The target is a DUF4911 domain-containing protein from Chloroflexota, and the sequence used here may be a single domain of it.

Target sequence: MPEETVRQYLFDRPGFYQIRIVGELDEHWLAHLEGLEISTNPWGKYQKVTQISGWLADQTALSGLLDLLSDLGRVILTVERIETDEEV

The binder is a 119-residue nanobody, which starts as: QVQLVESGGGLVQAGGSLRLSCAASGYSISTYIMGWYRQAPGKERELVAGISSSGGSTYYADSVKGRFTISRDNAKNTVYLQMNSLKPEDTAVYYCAAIDYRRSFKKYWGQGTQVTVSS

Predicted structure:
């Protein structure tokens, strides 16, 4: 009961995510990530890594974003869900 | 709901050209990323070409670069795939897809159009 409720709650509600990919995204692709924080900096051994951070409506939205990045041939380095007080 | 209808497929000899069209209805595609995918017998569906909502950026699989061109006409609610220098390896069912990045990043699929390239 509590465990099932927690899984449903987390799956069906907004979550804050941080995704890193190799390289840059040009501005026309970035327009589709409106509402997300986008920055490109060196990270680890890579000279250019794009970090995409922000709220996604649910876990299905995360899956769709990762599919898009993969379809565009981008190498995904990290995917993190960040616990925040705003997840109420 | 976006409804997508592909057309322009058919039988063509190697070295020939075809132009596929994908007409959308129900909603404007002006805010959607559009793509052409293909699936050959016994293979997984693969992204062949993609185009941003503005048309300012495109993507092509390595196997079709220089031969295929994706374009969009938002006023006609239509996406095109110009396929030149066709090879037997391009034989597949070609699908149009729309990606709803604003809500869920889900793909919406057409029914597909067959392209057959004979040697």
């Amino acid at each position: 009961m509590p465990e099932e409720t927690v899984r449903q709650y987390l799956f069906d509600r907004p979550g804050f995510y941080q995704i890193r990919i190799v390289g840059e995204l040009d501005e026309h692709w970035l327009a589709h990530l409106e509402g997300l924080e986008i920055s490109t900096n060196p990270w680890g051994k890579y000279q250019k890594v794009t970090q995409i951070s922000g709220w996604l409506a649910d876990q299905t939205a995360l899956s769709g974003l990762l599919d898009l990045l993969s379809d565009l041939g981008r190498v995904i380095l990290t995917v993190e869900r960040i616990e925040t007080d705003e997840e109420v | 709901q976006v409804q997508l209808v592909e057309s322009g497929g058919g039988l063509v000899q190697a070295g020939g050209s075809l132009r596929l069209s994908c007409a959308a209805s129900g909603y404007s595609i002006s805010t959607y990323i559009m793509g052409w995918y293909r699936q050959a017998p016994g293979k997984e569906r693969e992204l062949v070409a993609g185009i941003s909502s503005s048309g300012g950026s495109t993507y092509y699989a390595d196997s079709v670069k220089g031969r295929f061109t994706i374009s969009r006409d938002n006023a006609k609610n239509t996406v095109y795939l110009q396929m030149n220098s066709l090879k037997p390896e391009d034989t597949a069912v070609y699908y149009c897809a729309a990606i709803d990045y604003r809500r869920s990043f889900k793909k919406y699929w057409g029914q597909g159009t067959q392209v057959t390239v004979s040697s």

The site is largely helical. One stretch of the target, from Asp26 to Leu33, presents His28, Trp29 and His32. Another, from Asp58 to Leu72, offers several leucines and the acidic Asp67 and Asp71.

All structures and outcomes here are computed, not measured. Numbering runs sequentially along each chain and follows no antibody scheme. Each design makes one edit to the reference, the best nanobody so far.

Problem: Would aspartate in place of Gly56 make a stronger or a weaker candidate for binding?

Solution: Stronger, by prediction. This CDR2 glycine only grazes target His28, whereas aspartate rests against it. Having a side chain to meet the ring probably helps. This design becomes the reference.

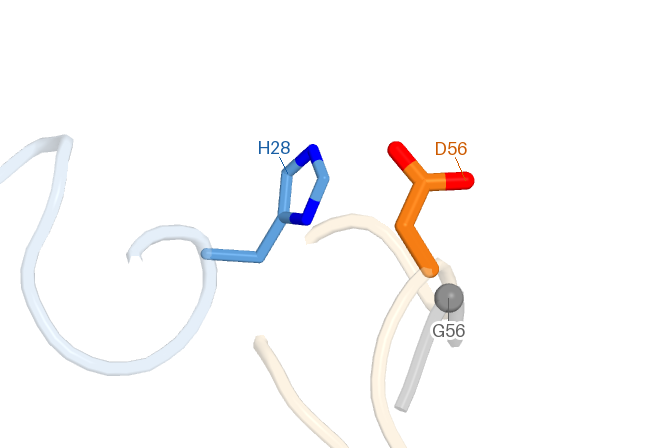
Aspartate in place of Gly56 beside target His28, with the old residue gray, the new one orange and the target blue. Only one of the repeated predictions is pictured each time, with dashes for its possible hydrogen bonds; only those that persist from model to model count as bonds in the text.

Problem: Would you keep or drop alanine in place of Lys106?

Solution: Either way; predicted binding doesn't shift. Neither residue at this CDR3 position holds a contact with the target. Binder Ser104 gains contacts with target Thr60 and Ala61, without evident benefit. The reference stays.

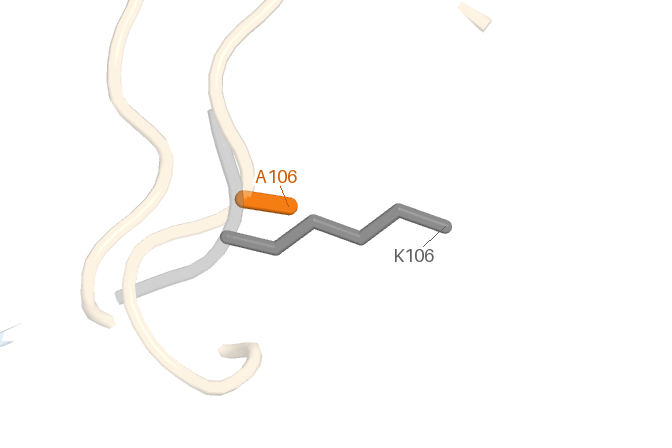
Alanine in place of Lys106, with no target residue near enough to draw.

Problem: Would ordering leucine in place of Ile33 give you a better binder?

Solution: No, a far worse one is predicted. The CDR1 isoleucine lies against target Trp29 and Leu68, and with leucine the nanobody cannot be placed reliably. Since the two are the same size, the branching pattern may matter. Isoleucine stays.

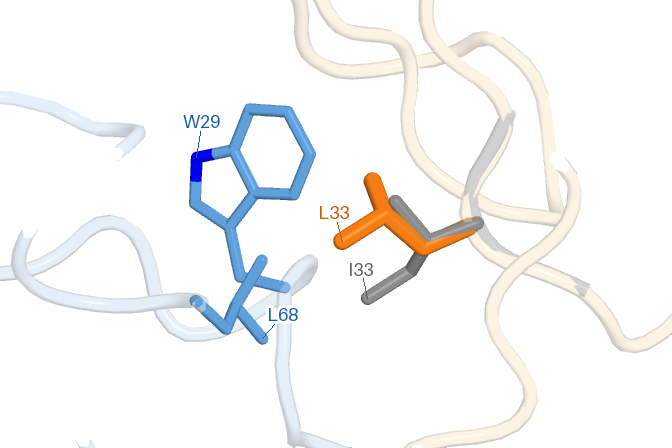
Leucine in place of Ile33, overlaid on the reference pose, with target Trp29 and Leu68.

Problem: What does asparagine in place of Arg103 do to the interaction?

Solution: It loosens the predicted interaction greatly, leaving no trustworthy model of the complex. This CDR3 arginine only brushes target Ala61, so its contacts do not explain the loss. Arginine stays.

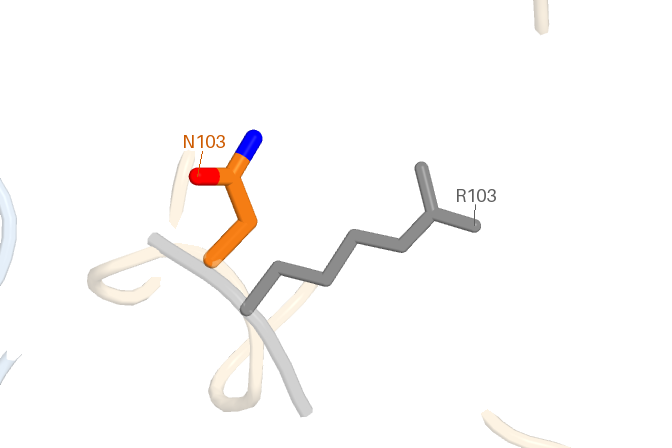
Asparagine in place of Arg103, overlaid on the reference pose, with no target residue near enough to draw.

Problem: Would proline in place of Ser54 make a stronger or a weaker candidate?

Solution: Neither; the prediction is about equal. Both residues skim target His28 from CDR2. Binder Ile33 loses touch with target Leu68 at no apparent cost. The reference is unchanged.

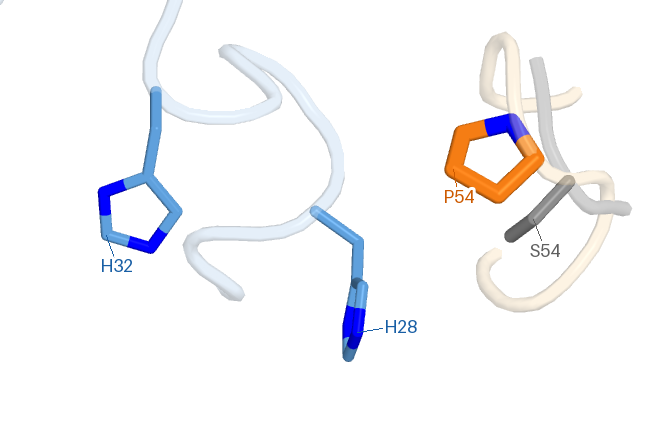
Proline in place of Ser54, with target His28 and His32.

Problem: Would you keep or drop aspartate in place of Ser54?

Solution: Keep it; predicted binding improves. Where serine hardly reaches target His28, aspartate packs against it and forms a hydrogen bond. A carboxylate is a good acceptor for a histidine ring's NH, which plausibly explains the gain. The reference now carries both aspartates.

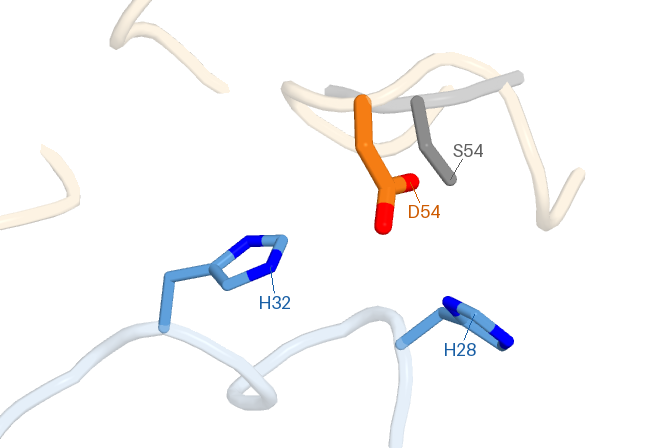
Aspartate in place of Ser54, with target His28 and His32.

Problem: Would ordering leucine in place of Phe105 give you a better binder?

Solution: No, a worse one is expected. The CDR3 phenylalanine spans target Leu30, Leu33, Ala61, Gly64, Leu65 and Leu68. Leucine no longer reaches Leu30 or Leu68 in that patch, so it probably underfills this hydrophobic surface. Phenylalanine stays.

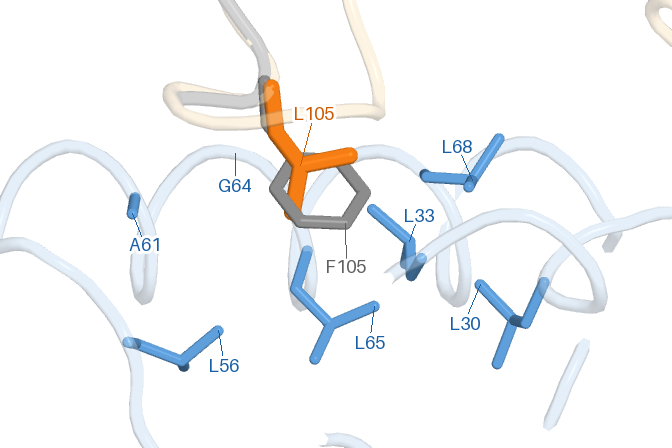
Leucine in place of Phe105, with target residues including Leu30, Leu33, Leu65 and Leu68.

Problem: What does leucine in place of Tyr101 do to the interaction?

Solution: It tightens the predicted interaction greatly. The CDR3 tyrosine touches target Leu30, His32 and Leu33 and hydrogen-bonds to the backbone of target Ala31. Leucine keeps only the leucine contacts, while binder Ser104 settles against target Thr60 and Ala61. A compact aliphatic side chain may fit this nonpolar spot well enough to outweigh the lost bond. This design becomes the reference.

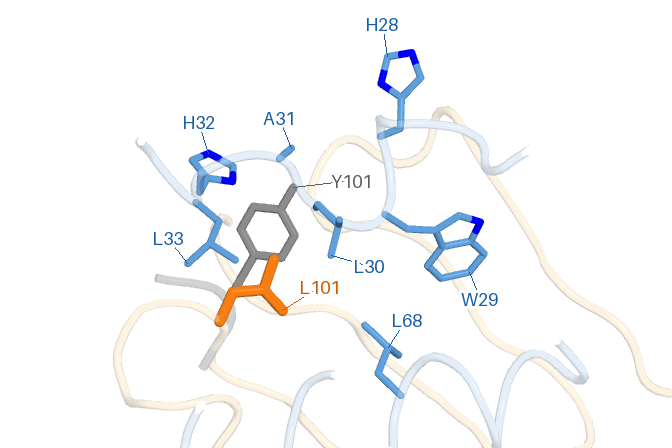
Leucine in place of Tyr101, with target residues including Leu30, Ala31, His32 and Leu33.

Problem: On this new reference, would alanine in place of Lys106 make a stronger or a weaker candidate?

Solution: Neither; the computed result is again equivalent. Lysine and alanine still make no lasting contact with the target, so the position seems to contribute little. Lysine stays.

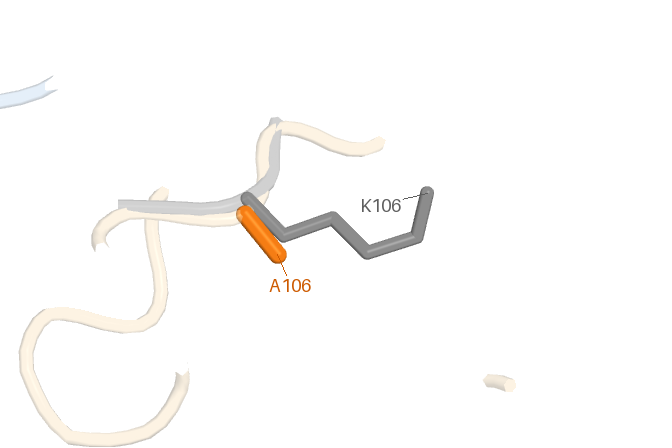
Alanine in place of Lys106, with no target residue within drawing range.

Problem: Would you keep or drop tryptophan in place of Leu101?

Solution: Drop it; predicted binding suffers badly. Tryptophan retains target Leu33 but trades target Leu30 for His32, and binder Ser104 leaves target Thr60 and Ala61. As with tyrosine, a bulky ring may keep CDR3 from seating well.

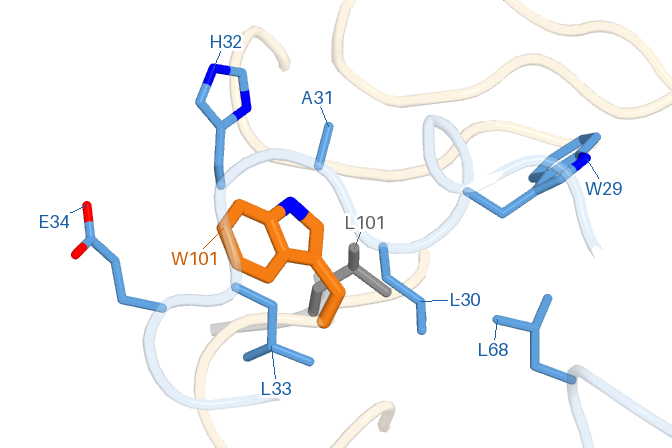
Tryptophan in place of Leu101, with target residues including Leu30, His32 and Leu33.

Problem: Would ordering phenylalanine in place of Ile99 give you a better binder?

Solution: No, a far worse one, as modelled. Phenylalanine presses on target Leu68, which the CDR3 isoleucine only grazes, and binder Phe105 reaches target Leu56. However, binder Ser57 stops packing against target Asp26, and binder Ser104 loses target Thr60 and Ala61. The added bulk may disturb the surrounding fit. Isoleucine stays.

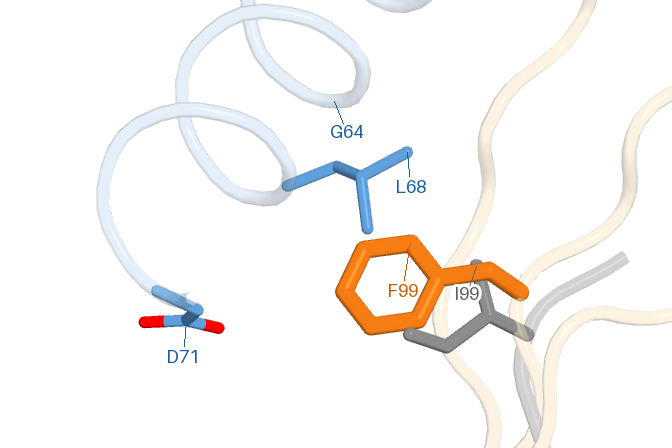
Phenylalanine in place of Ile99, with target Gly64, Leu68 and Asp71.

Problem: What does valine in place of Ile33 do to the interaction?

Solution: It loosens the modelled interaction severely. Valine keeps target Trp29 but loses target Leu68, and the nanobody shifts. Binder Thr31 and Ser52 lose their packing against target His32 and His28, respectively, and binder Ser53 loses its hydrogen bond to target His32. New contacts from binder Leu47, Ser57 and Phe105 to target Trp29, His28 and Leu56, in that order, do not compensate. Given the leucine result, both length and branching appear to matter, and isoleucine stays.

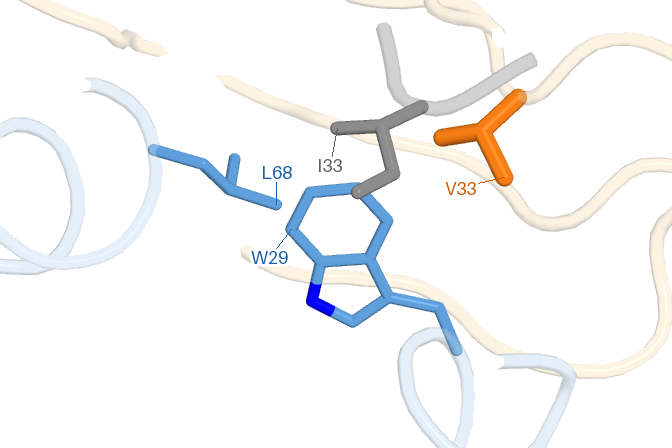
Valine in place of Ile33, with target Trp29 and Leu68.

Problem: Would leucine in place of Tyr59 make a stronger or a weaker candidate?

Solution: Weaker, the prediction suggests. Both residues meet target Trp29 and Leu72 from CDR2. Elsewhere, binder Arg102 gains target Glu34, but packing is lost between binder Ser57 and target Asp26, and between binder Ser104 and target Thr60 and Ala61. Tyrosine's broad ring may support the fit better, and it stays.

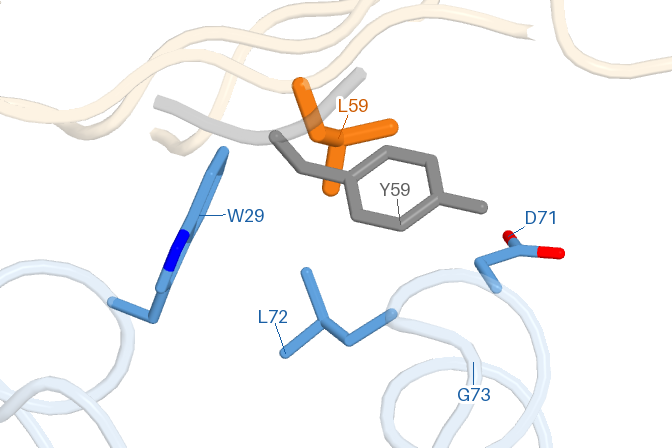
Leucine in place of Tyr59, with target Trp29, Asp71, Leu72 and Gly73.

Problem: Would you keep or drop glycine in place of Ser52?

Solution: Drop it; computed binding suffers greatly. The CDR2 serine nestles against target His28 and Trp29, while glycine merely brushes the latter. Binder Thr31, Ile33 and Ser104 also lose target His32, Leu68 and Thr60, respectively. Removing even this small side chain may leave a gap or make the loop too flexible.

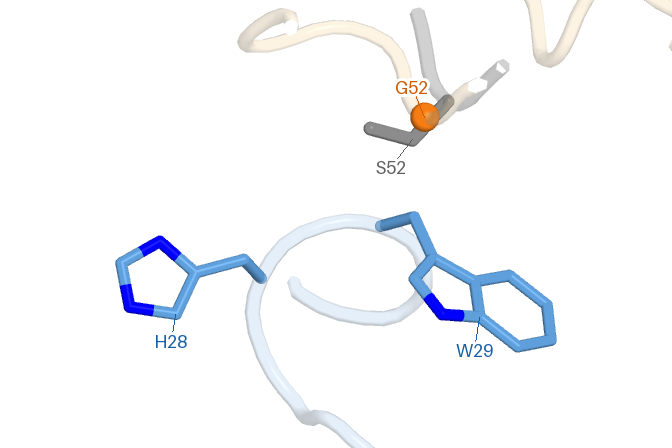
Glycine in place of Ser52, with target His28 and Trp29.

Problem: Would ordering proline in place of Ser104 give you a better binder?

Solution: No, a much worse one is predicted. Serine sits against target Thr60 and Ala61, but proline holds no stable contact, and neighbouring binder Phe105 loses target Leu68. Proline's constrained backbone probably reshapes this part of CDR3. Serine stays.

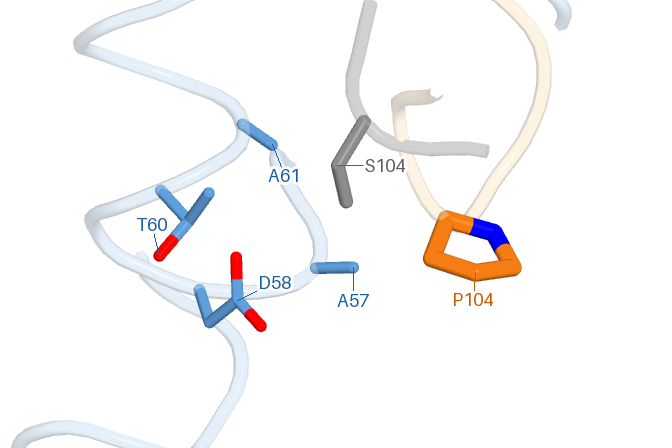
Proline in place of Ser104, with target Ala57, Asp58, Thr60 and Ala61.

Problem: What does methionine in place of Tyr59 do to the interaction?

Solution: It loosens the predicted interaction. Methionine still reaches target Trp29 and Leu72, but binder Ser57 again stops packing against target Asp26. With leucine also falling short, hydrophobicity alone seems insufficient here. Tyrosine stays.

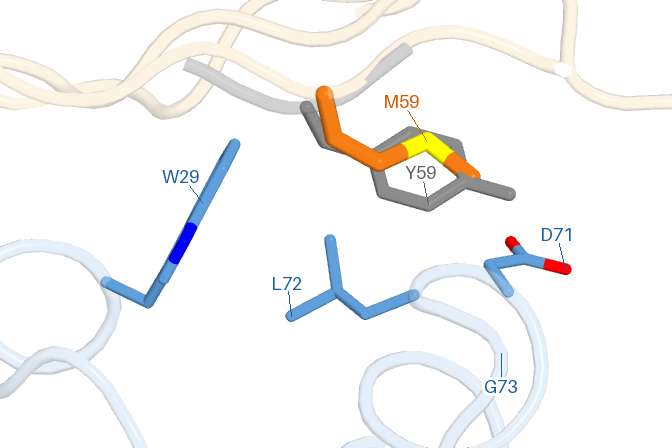
Methionine in place of Tyr59, with target Trp29, Asp71, Leu72 and Gly73.

Problem: Would asparagine in place of Asp56 make a stronger or a weaker candidate?

Solution: Neither; they are modelled as equivalent. Asparagine lies against target His28 just as aspartate does, suggesting that the earlier gain over glycine owes more to packing than to charge. The reference keeps aspartate.

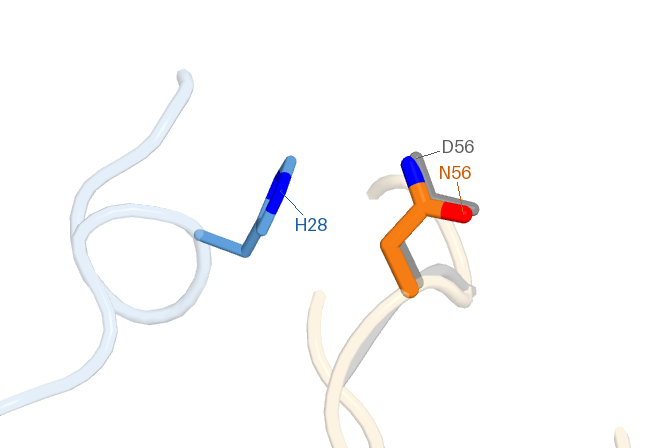
Asparagine in place of Asp56, with target His28.

Problem: Would you keep or drop methionine in place of Thr58?

Solution: Either way; expected binding holds steady. Both residues only skim target Trp29 from CDR2. Binder Arg102 gains a hydrogen bond to the backbone of target His32, with no clear benefit. The reference keeps threonine.

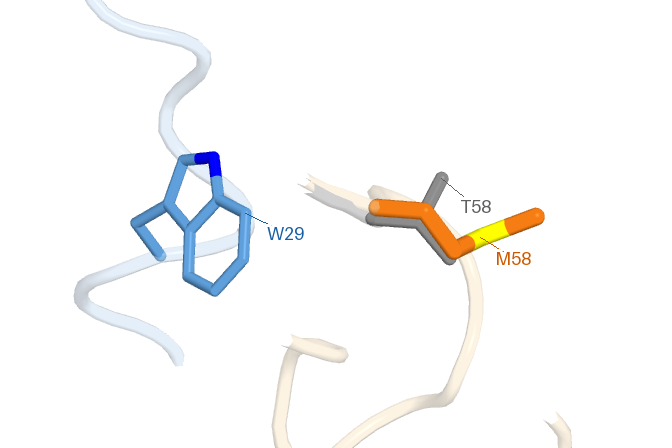
Methionine in place of Thr58, with target Trp29.

The best design overall has aspartate in place of Ser54, aspartate in place of Gly56 and leucine in place of Tyr101. It is predicted to bind far better than the starting nanobody, and its interface is modelled with confidence.

Final sequence: QVQLVESGGGLVQAGGSLRLSCAASGYSISTYIMGWYRQAPGKERELVAGISSDGDSTYYADSVKGRFTISRDNAKNTVYLQMNSLKPEDTAVYYCAAIDLRRSFKKYWGQGTQVTVSS

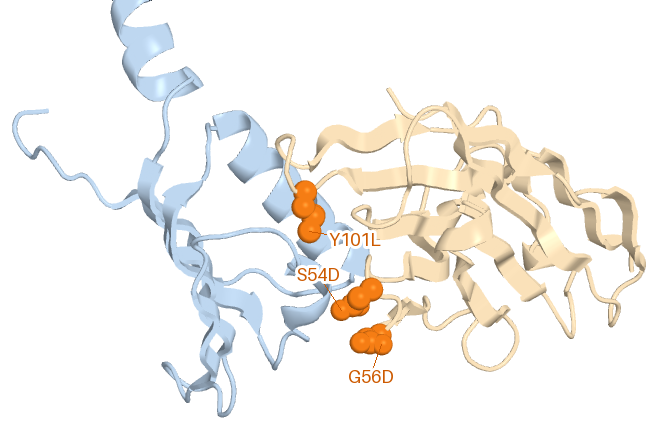
The whole final complex, with the target pale blue, the binder pale orange and the side chains that differ from the start as orange spheres.

Against this target, the predictions favor closely fitted hydrophobic side chains over the leucine-rich surface. Binder Ile33 bridges target Trp29 and Leu68, and neither leucine nor valine can stand in for it. Binder position 101 does best with leucine against target Leu30 and Leu33, whereas binder Phe105 and Tyr59 outdo their nonaromatic replacements.

Around target His28, they favor small polar binder residues: serine at 52, a hydrogen-bonding aspartate at 54, and aspartate or asparagine at 56. Binder Lys107 forms salt bridges with target Asp67 and Asp71, and binder Tyr37 hydrogen-bonds to the latter, though no edit tests either.

The binder edits to avoid, by prediction, are large rings at 99 or 101, glycine at 52, proline at 104 and, for unclear reasons, asparagine at 103. Those tried at 58 and 106 make little difference. Throughout, the predictions seem to reward a shape that suits its spot more than a simple addition of contacts.